# Redesigning a Minibinder Against a Bacillales Single-Stranded DNA-Binding Protein

The target is a single-stranded DNA-binding protein from Bacillales, possibly one domain of it: MFNNVTLVGRFTRDPELTYTKDGTAVCNFTLAVQRSFRNMHGDIDADFIPVTVWRKQAENTSLYCHKGALVGVTGRINTRIYENKDQKRVQMVEVNADQVRFLKLNGSSETSRTPVNREEKPLTPVHPSESAAMTKTT

The starting binder, a 77-residue minibinder: QSSDYVSRAVRQELRDVARRVRDKYLAKGGSREAIRASLRSRENDAAEMFGGLGFSPDAVRAAWREIRDEVIAELDQ

In silico complex, binder last:
């Protein structure tokens, strides 16, 4: 049966690597996937898609990806149905990913705020919040 | 683009990942040989991760090997 999905989206936060009690690596994350049209206010809305990836791909996702990374995801849709306390059926939808691949690098997500790599400048200050706020100008 | 080129941005990402792997093994008491073996085993993963950006898989693997050696040589400092 056909159950294939391809997504292009950005991580909403750094992906978190965890392990089952059997030692199997798993990574759960949410992708922000932009819609192809503008709303009434001229903005492009996003869909927030829960994604799960396992084993080697979970480790690679945690090693390579961070908040804001633009990736392509291939996988399949899973659904779950459960009852809440009001005896109502609630359907949950998620994507089980087979592959996660970069589609843009960090420094090119907005074509960079300057051509110069941030690492050449930001390494001097060590006050995390103040340095980050003063250095970032987007 | 078809042969050995990998951009500076991709090389930076590969270097950051290789350092994360090395540092995790060091924290567990891993030897230089264990670190090198771990980095070698991840060469194909690196090529797969960047397959959507249009770089040759062989070029990414070659860059990873160069970066592996650089990251290991940093242990001599």
């Amino acid at each position: 049966m056909f159950n294939n999905v391809t997504l292009v989206g950005r991580f909403t936060r750094d992906p978190e690597l965890t392990y089952t009690k059997d030692g199997t690596a798993v990574c759960n994350f949410t992708l922000a996937v932009q819609r192809s049209f503008r709303n009434m206010h001229g903005d492009i809305d996003a869909d927030f898609i829960p994604v799960t990836v396992w084993r080697k791909q979970a480790e690679n996702t945690s090693l390579y990806c961070h908040k804001g990374a633009l990736v392509g995801v291939t996988g399949r849709i899973n659904t779950r149905i459960y009852e809440n306390k009001d005896q109502k059926r609630v359907q949950m939808v998620e994507v089980n990913a087979d592959q996660v691949r970069f589609l843009k690098l960090n420094g090119s997500s907005e074509t960079s705020r300057t051509p110069v790599n941030r690492e050449e400048k930001p390494l001097t200050p060590v006050h995390p919040s103040e340095s980050a706020a003063m250095t970032k100008t987007t | 683009q078809s042969s050995d080129y990998v951009s500076r941005a991709v090389r930076q990402e590969l270097r950051d990942v290789a350092r994360r792997v090395r540092d995790k093994y060091l924290a567990k008491g891993g030897s230089r040989e264990a670190i090198r073996a771990s980095l070698r085993s991840r060469e194909n993963d690196a090529a797969e991760m960047f397959g959507g950006l249009g770089f040759s898989p062989d070029a990414v693997r070659a860059a990873w090997r160069e970066i592996r050696d650089e990251v290991i040589a940093e242990l001599d400092q």

Every structure here is a computer model, and every verdict on binding comes from judging the interface in such models, not from an experiment.

## 1. D45A/E48R

Both positions lie on the binder's helix 2. Asp45 packed against the target's Lys56 and Asn60 and formed a salt bridge with Lys56, while Glu48 made a hydrogen bond to Arg101 through its backbone. The double substitution replaced the acid at 45 with a small methyl group and reversed the charge at 48.

It is predicted to be deleterious, so the starting design stayed the incumbent. The model did not settle on a trustworthy placement for either new residue. Losing the negative charge opposite Lys56 is a likely factor, but the pair cannot be separated.

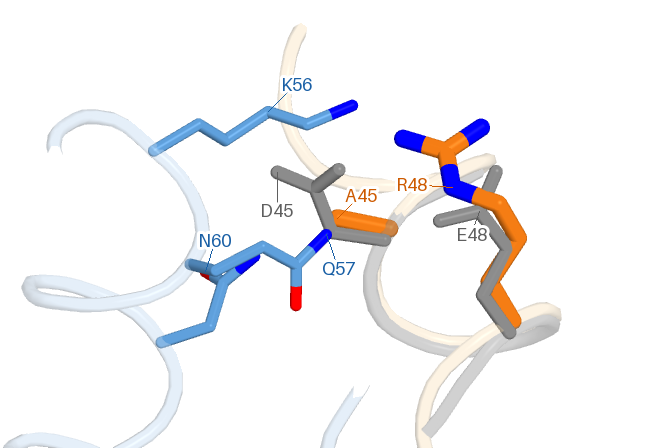
D45A/E48R near the target's Lys56, Gln57 and Asn60, with the old side chains in gray, the new ones in orange and the target in blue. In every panel, a dashed line is a polar contact in that particular model; the text follows the consensus of the predictions, so the two can differ.

## 2. E13R

Glu13, on helix 1, only grazed the target's Tyr64, His66, Phe102 and Leu105. The substitution exchanged its acid for a longer, positively charged side chain.

The modelled interaction gets much stronger, and E13R was carried forward. Arg13 formed hydrogen bonds to the backbone of Tyr64 and to His66, although the binder's Met49 gave up its contact with Val100. The new hydrogen bonds probably account for much of the gain.

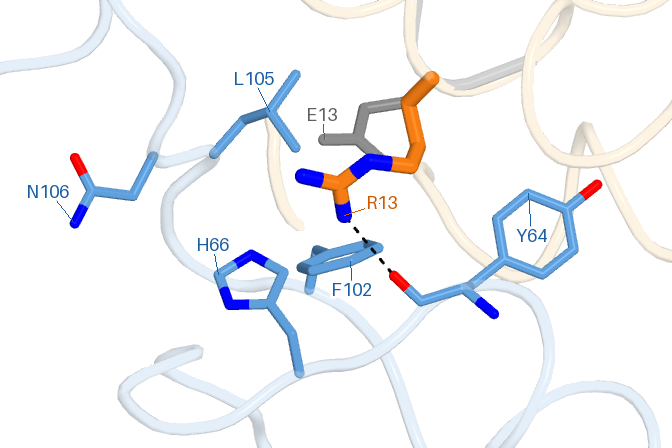
E13R beside the target's Tyr64, His66, Phe102, Leu105 and Asn106.

## 3. V6M

Val6 sits in the loop before helix 1 and had no lasting contact with the target. Methionine is longer and more flexible, so it could reach further.

The change is predicted to be neutral, and the incumbent stayed. Met6 made only passing contact with the target's Leu105. The pose shifted, and Met49 picked up Val100 while losing Asn60. So glancing a contact may simply be worth little.

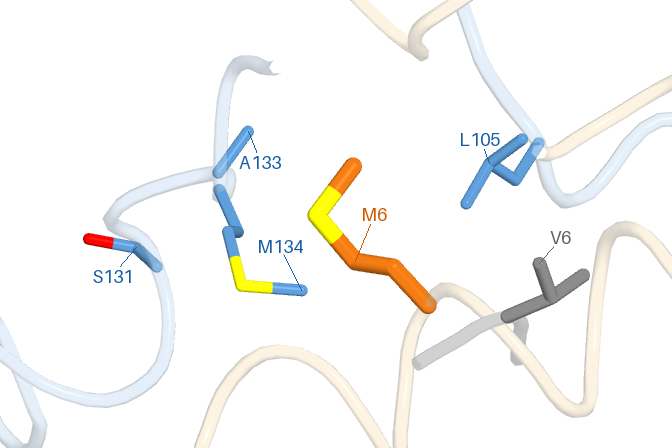
V6M, with the target's Leu105, Ser131, Ala133 and Met134 drawn.

## 4. K24G

Lys24, on helix 1, formed a salt bridge with the target's Glu59. Glycine has no side chain with which to replace it.

The prediction put the variant level with the incumbent, which was kept. Gly24 had no lasting target contact. The binder's Arg42 also pairs with Glu59, so the lysine's charge may have been partly redundant.

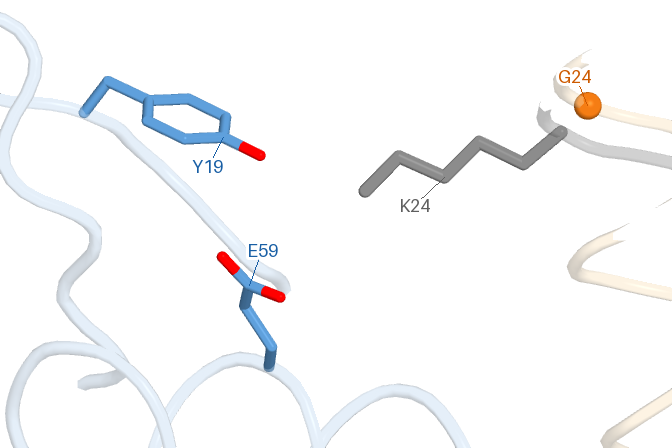
K24G near the target's Tyr19 and Glu59.

## 5. R13I/W64N

This round returned to position 13, where Arg13 held hydrogen bonds to the Tyr64 backbone and to His66. It also changed Trp64 of the binder's helix 3, which just brushed the target's Tyr64. Isoleucine is greasy and cannot form side-chain hydrogen bonds; asparagine is smaller and more polar than tryptophan.

The pair comes out far behind in the prediction, and the incumbent was retained. Ile13 packed on Tyr64 but made neither hydrogen bond, Asn64 had no lasting contact, and Phe50 lost its packing on Leu105 as the pose moved. The missing hydrogen bonds probably hurt, though the blame may be shared with W64N.

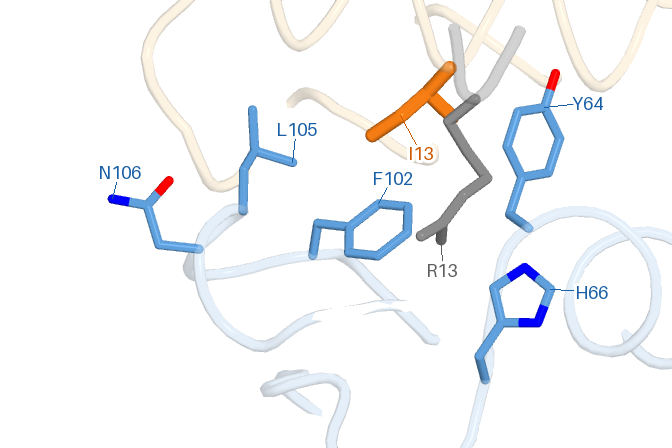
R13I, with the target's Tyr64, His66, Phe102, Leu105 and Asn106.

## 6. L14M/G51S

Leu14, on helix 1, skimmed the target's Tyr64. Gly51, in the loop after helix 2, had no stable contact. The substitutions swapped one hydrophobic side chain for a more flexible one and gave the glycine a small hydroxyl-bearing side chain.

The pair is predicted to be beneficial, and both changes joined E13R in the incumbent. The contacts do not show why: Met14 had no lasting contact, Ser51 only grazed Arg101, and elsewhere Asp45 lost a hydrogen bond to Asn60 and Phe50 its packing on Leu105. Nor can the gain be assigned to either substitution.

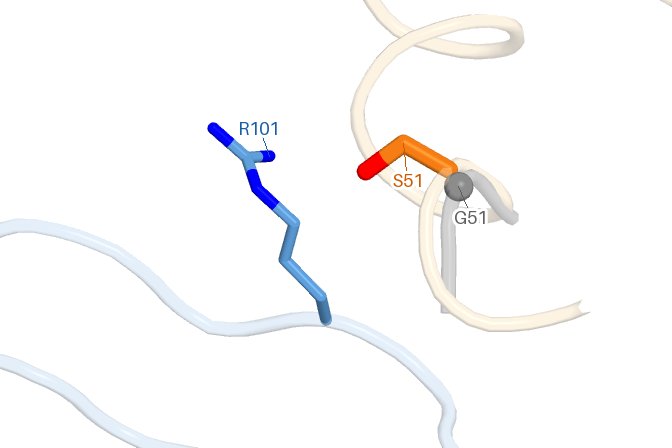
G51S near the target's Arg101.

## 7. R13N

In the new incumbent, Arg13 hydrogen-bonded to the Tyr64 backbone and to His66, and packed on Tyr64 and Leu105. Asparagine is shorter and uncharged, but still able to hydrogen-bond.

The substitution is predicted to stabilize the complex further, and it was carried forward. Asn13 kept the hydrogen bond to the Tyr64 backbone and packed on Phe102 and Leu105, without the one to His66. A compact polar side chain may suit this spot better than a long charged one.

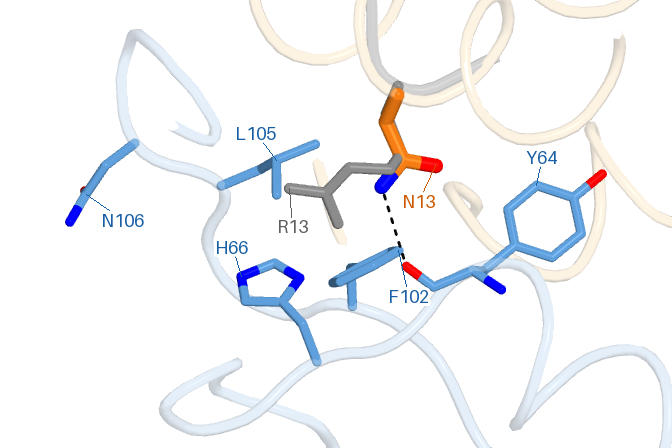
R13N among the target's Tyr64, His66, Phe102, Leu105 and Asn106.

## 8. V17M/A46F

Val17, on helix 1, packed on the target's Leu63 and Tyr64. Ala46, on helix 2, lightly touched Tyr64. Both substitutions installed larger hydrophobic side chains.

The modelled interaction gets far weaker, so the incumbent held. Neither new residue had a reliably modelled position. The added bulk may have been hard to accommodate, but the round cannot say at which site.

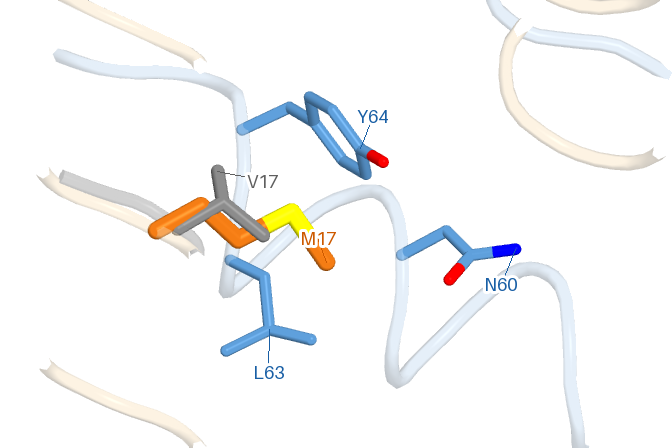
V17M near the target's Asn60, Leu63 and Tyr64.

## 9. R42W/A46P

Arg42, on helix 2, formed a salt bridge with the target's Glu59; Ala46, on the same helix, lay lightly against Tyr64. Tryptophan removes the positive charge, and proline is a poor fit for the middle of a helix.

The double substitution is predicted to be strongly deleterious, leaving the incumbent in place. The model gave no dependable position for either residue. Helix disruption by proline and the lost charge pairing are both plausible causes, and they remain entangled.

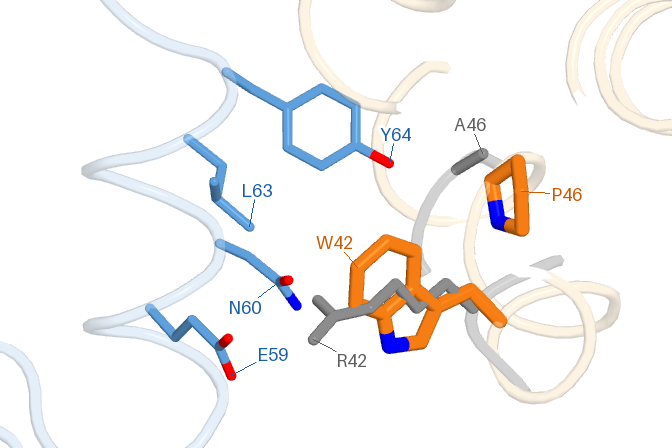
R42W/A46P near the target's Glu59, Asn60, Leu63 and Tyr64.

## 10. F50W

Phe50, near the end of helix 2, packed on the target's Tyr64 and Phe102. Tryptophan is also aromatic, but larger.

The variant falls far behind in the prediction, and the incumbent stayed. Yet Trp50 kept both contacts and added Leu105, and Met49 gained Arg101. Against that, the pose shifted and Asn13 lost its packing on Phe102. The larger ring may have cost more in fit than it gained in contact.

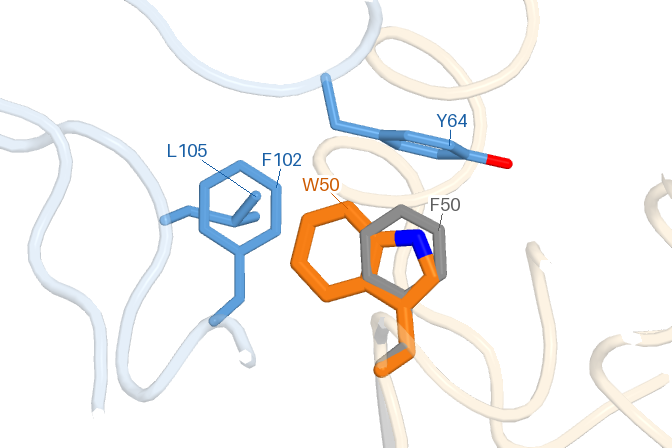
F50W against the target's Tyr64, Phe102 and Leu105.

## 11. V60I

Val60, on helix 3, had no lasting contact with the target. Isoleucine is similar but slightly larger.

The prediction registered no meaningful change, and the incumbent was kept. Ile60 had no stable target contact either, which fits a mild change away from the interface.

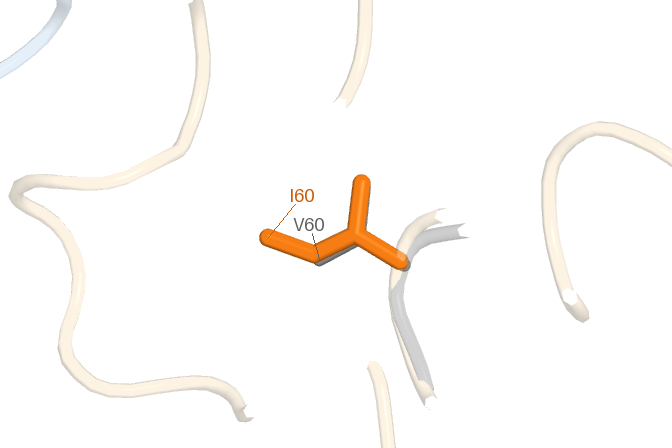
V60I on the binder, with no target residue close enough to be drawn.

## 12. V10E/L53H

Val10, on helix 1, packed on the target's Leu105. Leu53, in the loop after helix 2, packed on Phe102, Leu103 and Lys104. The substitutions placed an acid and a polar ring where hydrophobic side chains had been.

The pair is predicted to destabilize the complex severely, and the incumbent remained. Neither replacement was confidently placed. Polar groups probably suit these hydrophobic contacts badly, though the two effects cannot be divided.

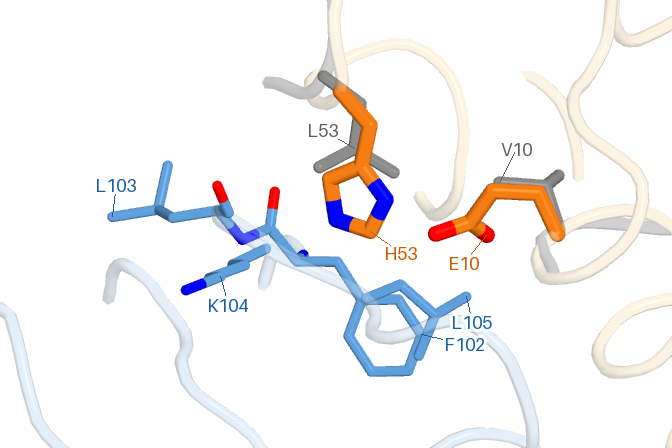
V10E/L53H, with the target's Phe102, Leu103, Lys104 and Leu105.

## 13. A9P/D16E

Ala9, on helix 1, packed on the target's Leu105, while Asp16, further along that helix, had no lasting contact. Proline is more rigid than alanine; glutamate keeps aspartate's charge but reaches further.

Together they are predicted to be neutral, and the incumbent stayed. Pro9 packed on Leu105, Asn106 and Gly107, and Glu16 formed a salt bridge with Arg113, but Val10 lost its contact with Leu105. Gains and losses may have roughly cancelled.

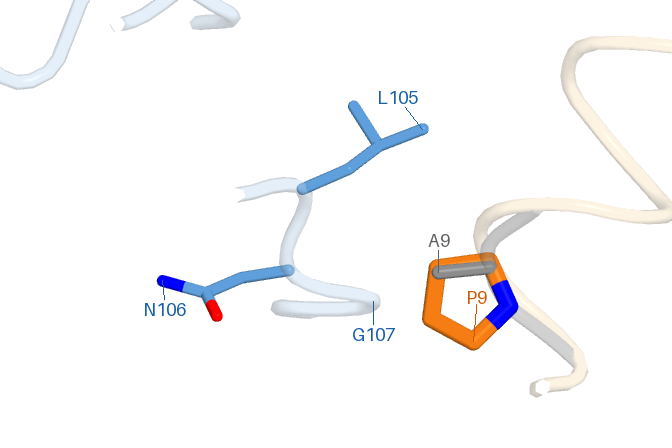
A9P beside the target's Leu105, Asn106 and Gly107.

## 14. L53N

Leu53 came up again, this time alone. It still packed on the target's Phe102, Leu103 and Lys104. Asparagine is of similar size but polar.

The modelled interaction gets far weaker, and the incumbent was retained. Asn53 made hydrogen bonds to the backbones of Phe102 and Lys104 in place of leucine's packing. Met49 gained Arg101, while Asn13 lost Phe102. The new hydrogen bonds apparently did not repay the lost hydrophobic contact.

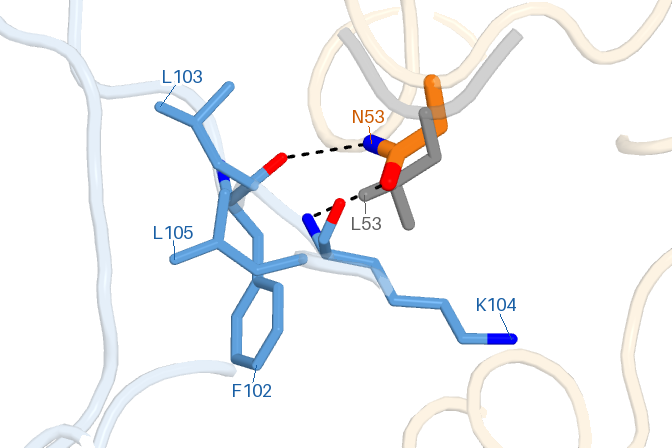
L53N near the target's Phe102, Leu103, Lys104 and Leu105.

## 15. V17T

Val17 packed on the target's Leu63 and Tyr64. Threonine has nearly the same shape, with a hydroxyl replacing a methyl.

It is predicted to be deleterious, so the incumbent held. Thr17 kept both packing contacts and added a hydrogen bond to the Leu63 backbone; Phe50 gained Leu105, and Arg20 lost its packing on Leu63. The contact list does not clearly explain the drop, though a polar group in a hydrophobic patch may carry a cost.

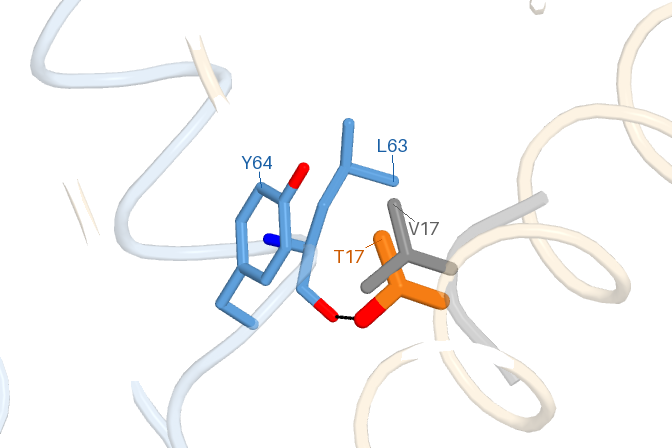
V17T against the target's Leu63 and Tyr64.

## 16. I67V

Ile67, on helix 3, had no lasting target contact. Valine is one carbon shorter.

The substitution is predicted to be neutral, and the incumbent was unchanged. Val67 also stayed clear of stable contacts, although the pose shifted and Met49 gained Arg101. A small trim at a site without direct contacts would be expected to matter little.

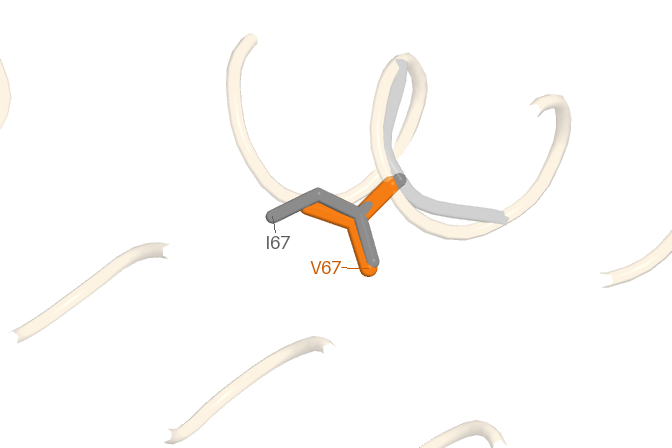
I67V on the binder, with no target residue close enough to be drawn.

## 17. D45Q/G52F

Asp45 packed on the target's Lys56 and Asn60 and held its salt bridge with Lys56. Gly52, in the loop after helix 2, slightly touched Phe102 and Leu103. Glutamine is longer and uncharged; phenylalanine adds a large aromatic ring.

The pair comes out far behind in the prediction, so the incumbent stood. Gln45 packed only on Asn60, and Phe52 packed on Arg101 and Leu103, while Leu53 lost Lys104. The missing salt bridge may have contributed, but so may the bulky ring in the loop.

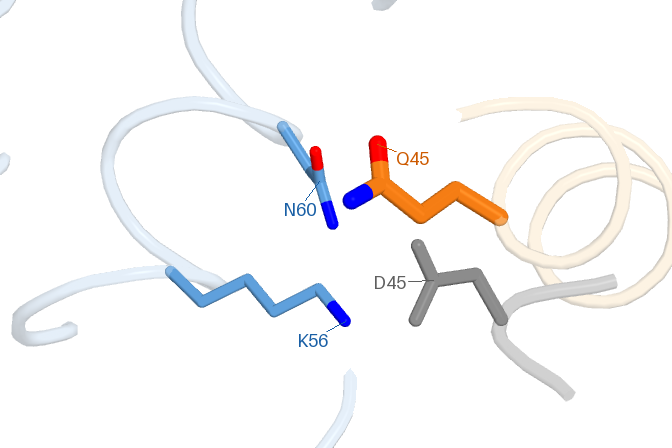
D45Q near the target's Lys56 and Asn60.

## The final design

The round 7 design finished as the overall best, carrying E13N/L14M/G51S relative to the start. Its modelled interaction is much stronger than the starting design's: QSSDYVSRAVRQNMRDVARRVRDKYLAKGGSREAIRASLRSRENDAAEMFSGLGFSPDAVRAAWREIRDEVIAELDQ

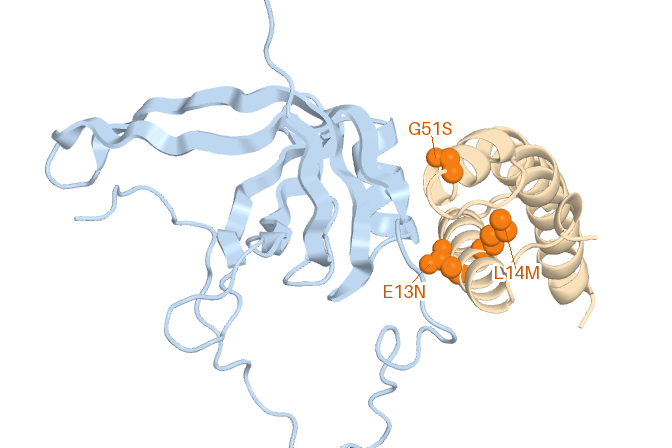
The whole final complex, with the target in pale blue, the binder in pale orange and the side chains that differ from the start as orange spheres.

## What this target wants from a binder

The predictions favor a hydrophobic core with polar contacts around it. Leu53 is the clearest case: it packs on Phe102, Leu103 and Lys104, and asparagine alone was costly there despite new hydrogen bonds. Phe50 should stay phenylalanine rather than grow to tryptophan. Val17, against Leu63 and Tyr64, is favored over threonine; methionine also fared badly, but only alongside A46F. Val10 probably needs to stay hydrophobic, though its acidic replacement was tested only with L53H.

Position 13 favors a side chain that hydrogen-bonds to the Tyr64 backbone. Arginine was predicted to beat glutamate, and the shorter asparagine to beat arginine; isoleucine did poorly, in company with W64N.

On helix 2, the predictions lean toward keeping Asp45 opposite Lys56 and Arg42 opposite Glu59, although each was changed only in a pair. Lys24, also facing Glu59, looked dispensable. Ala46 is best left small and helix-friendly, again with doubt, since phenylalanine and proline both arrived with partners.

Conservative changes at positions 60 and 67, away from the contacts, are expected to do little. What to avoid is polarity at Leu53, extra bulk at Phe50, and the assumption that more contacts mean a stronger predicted interaction.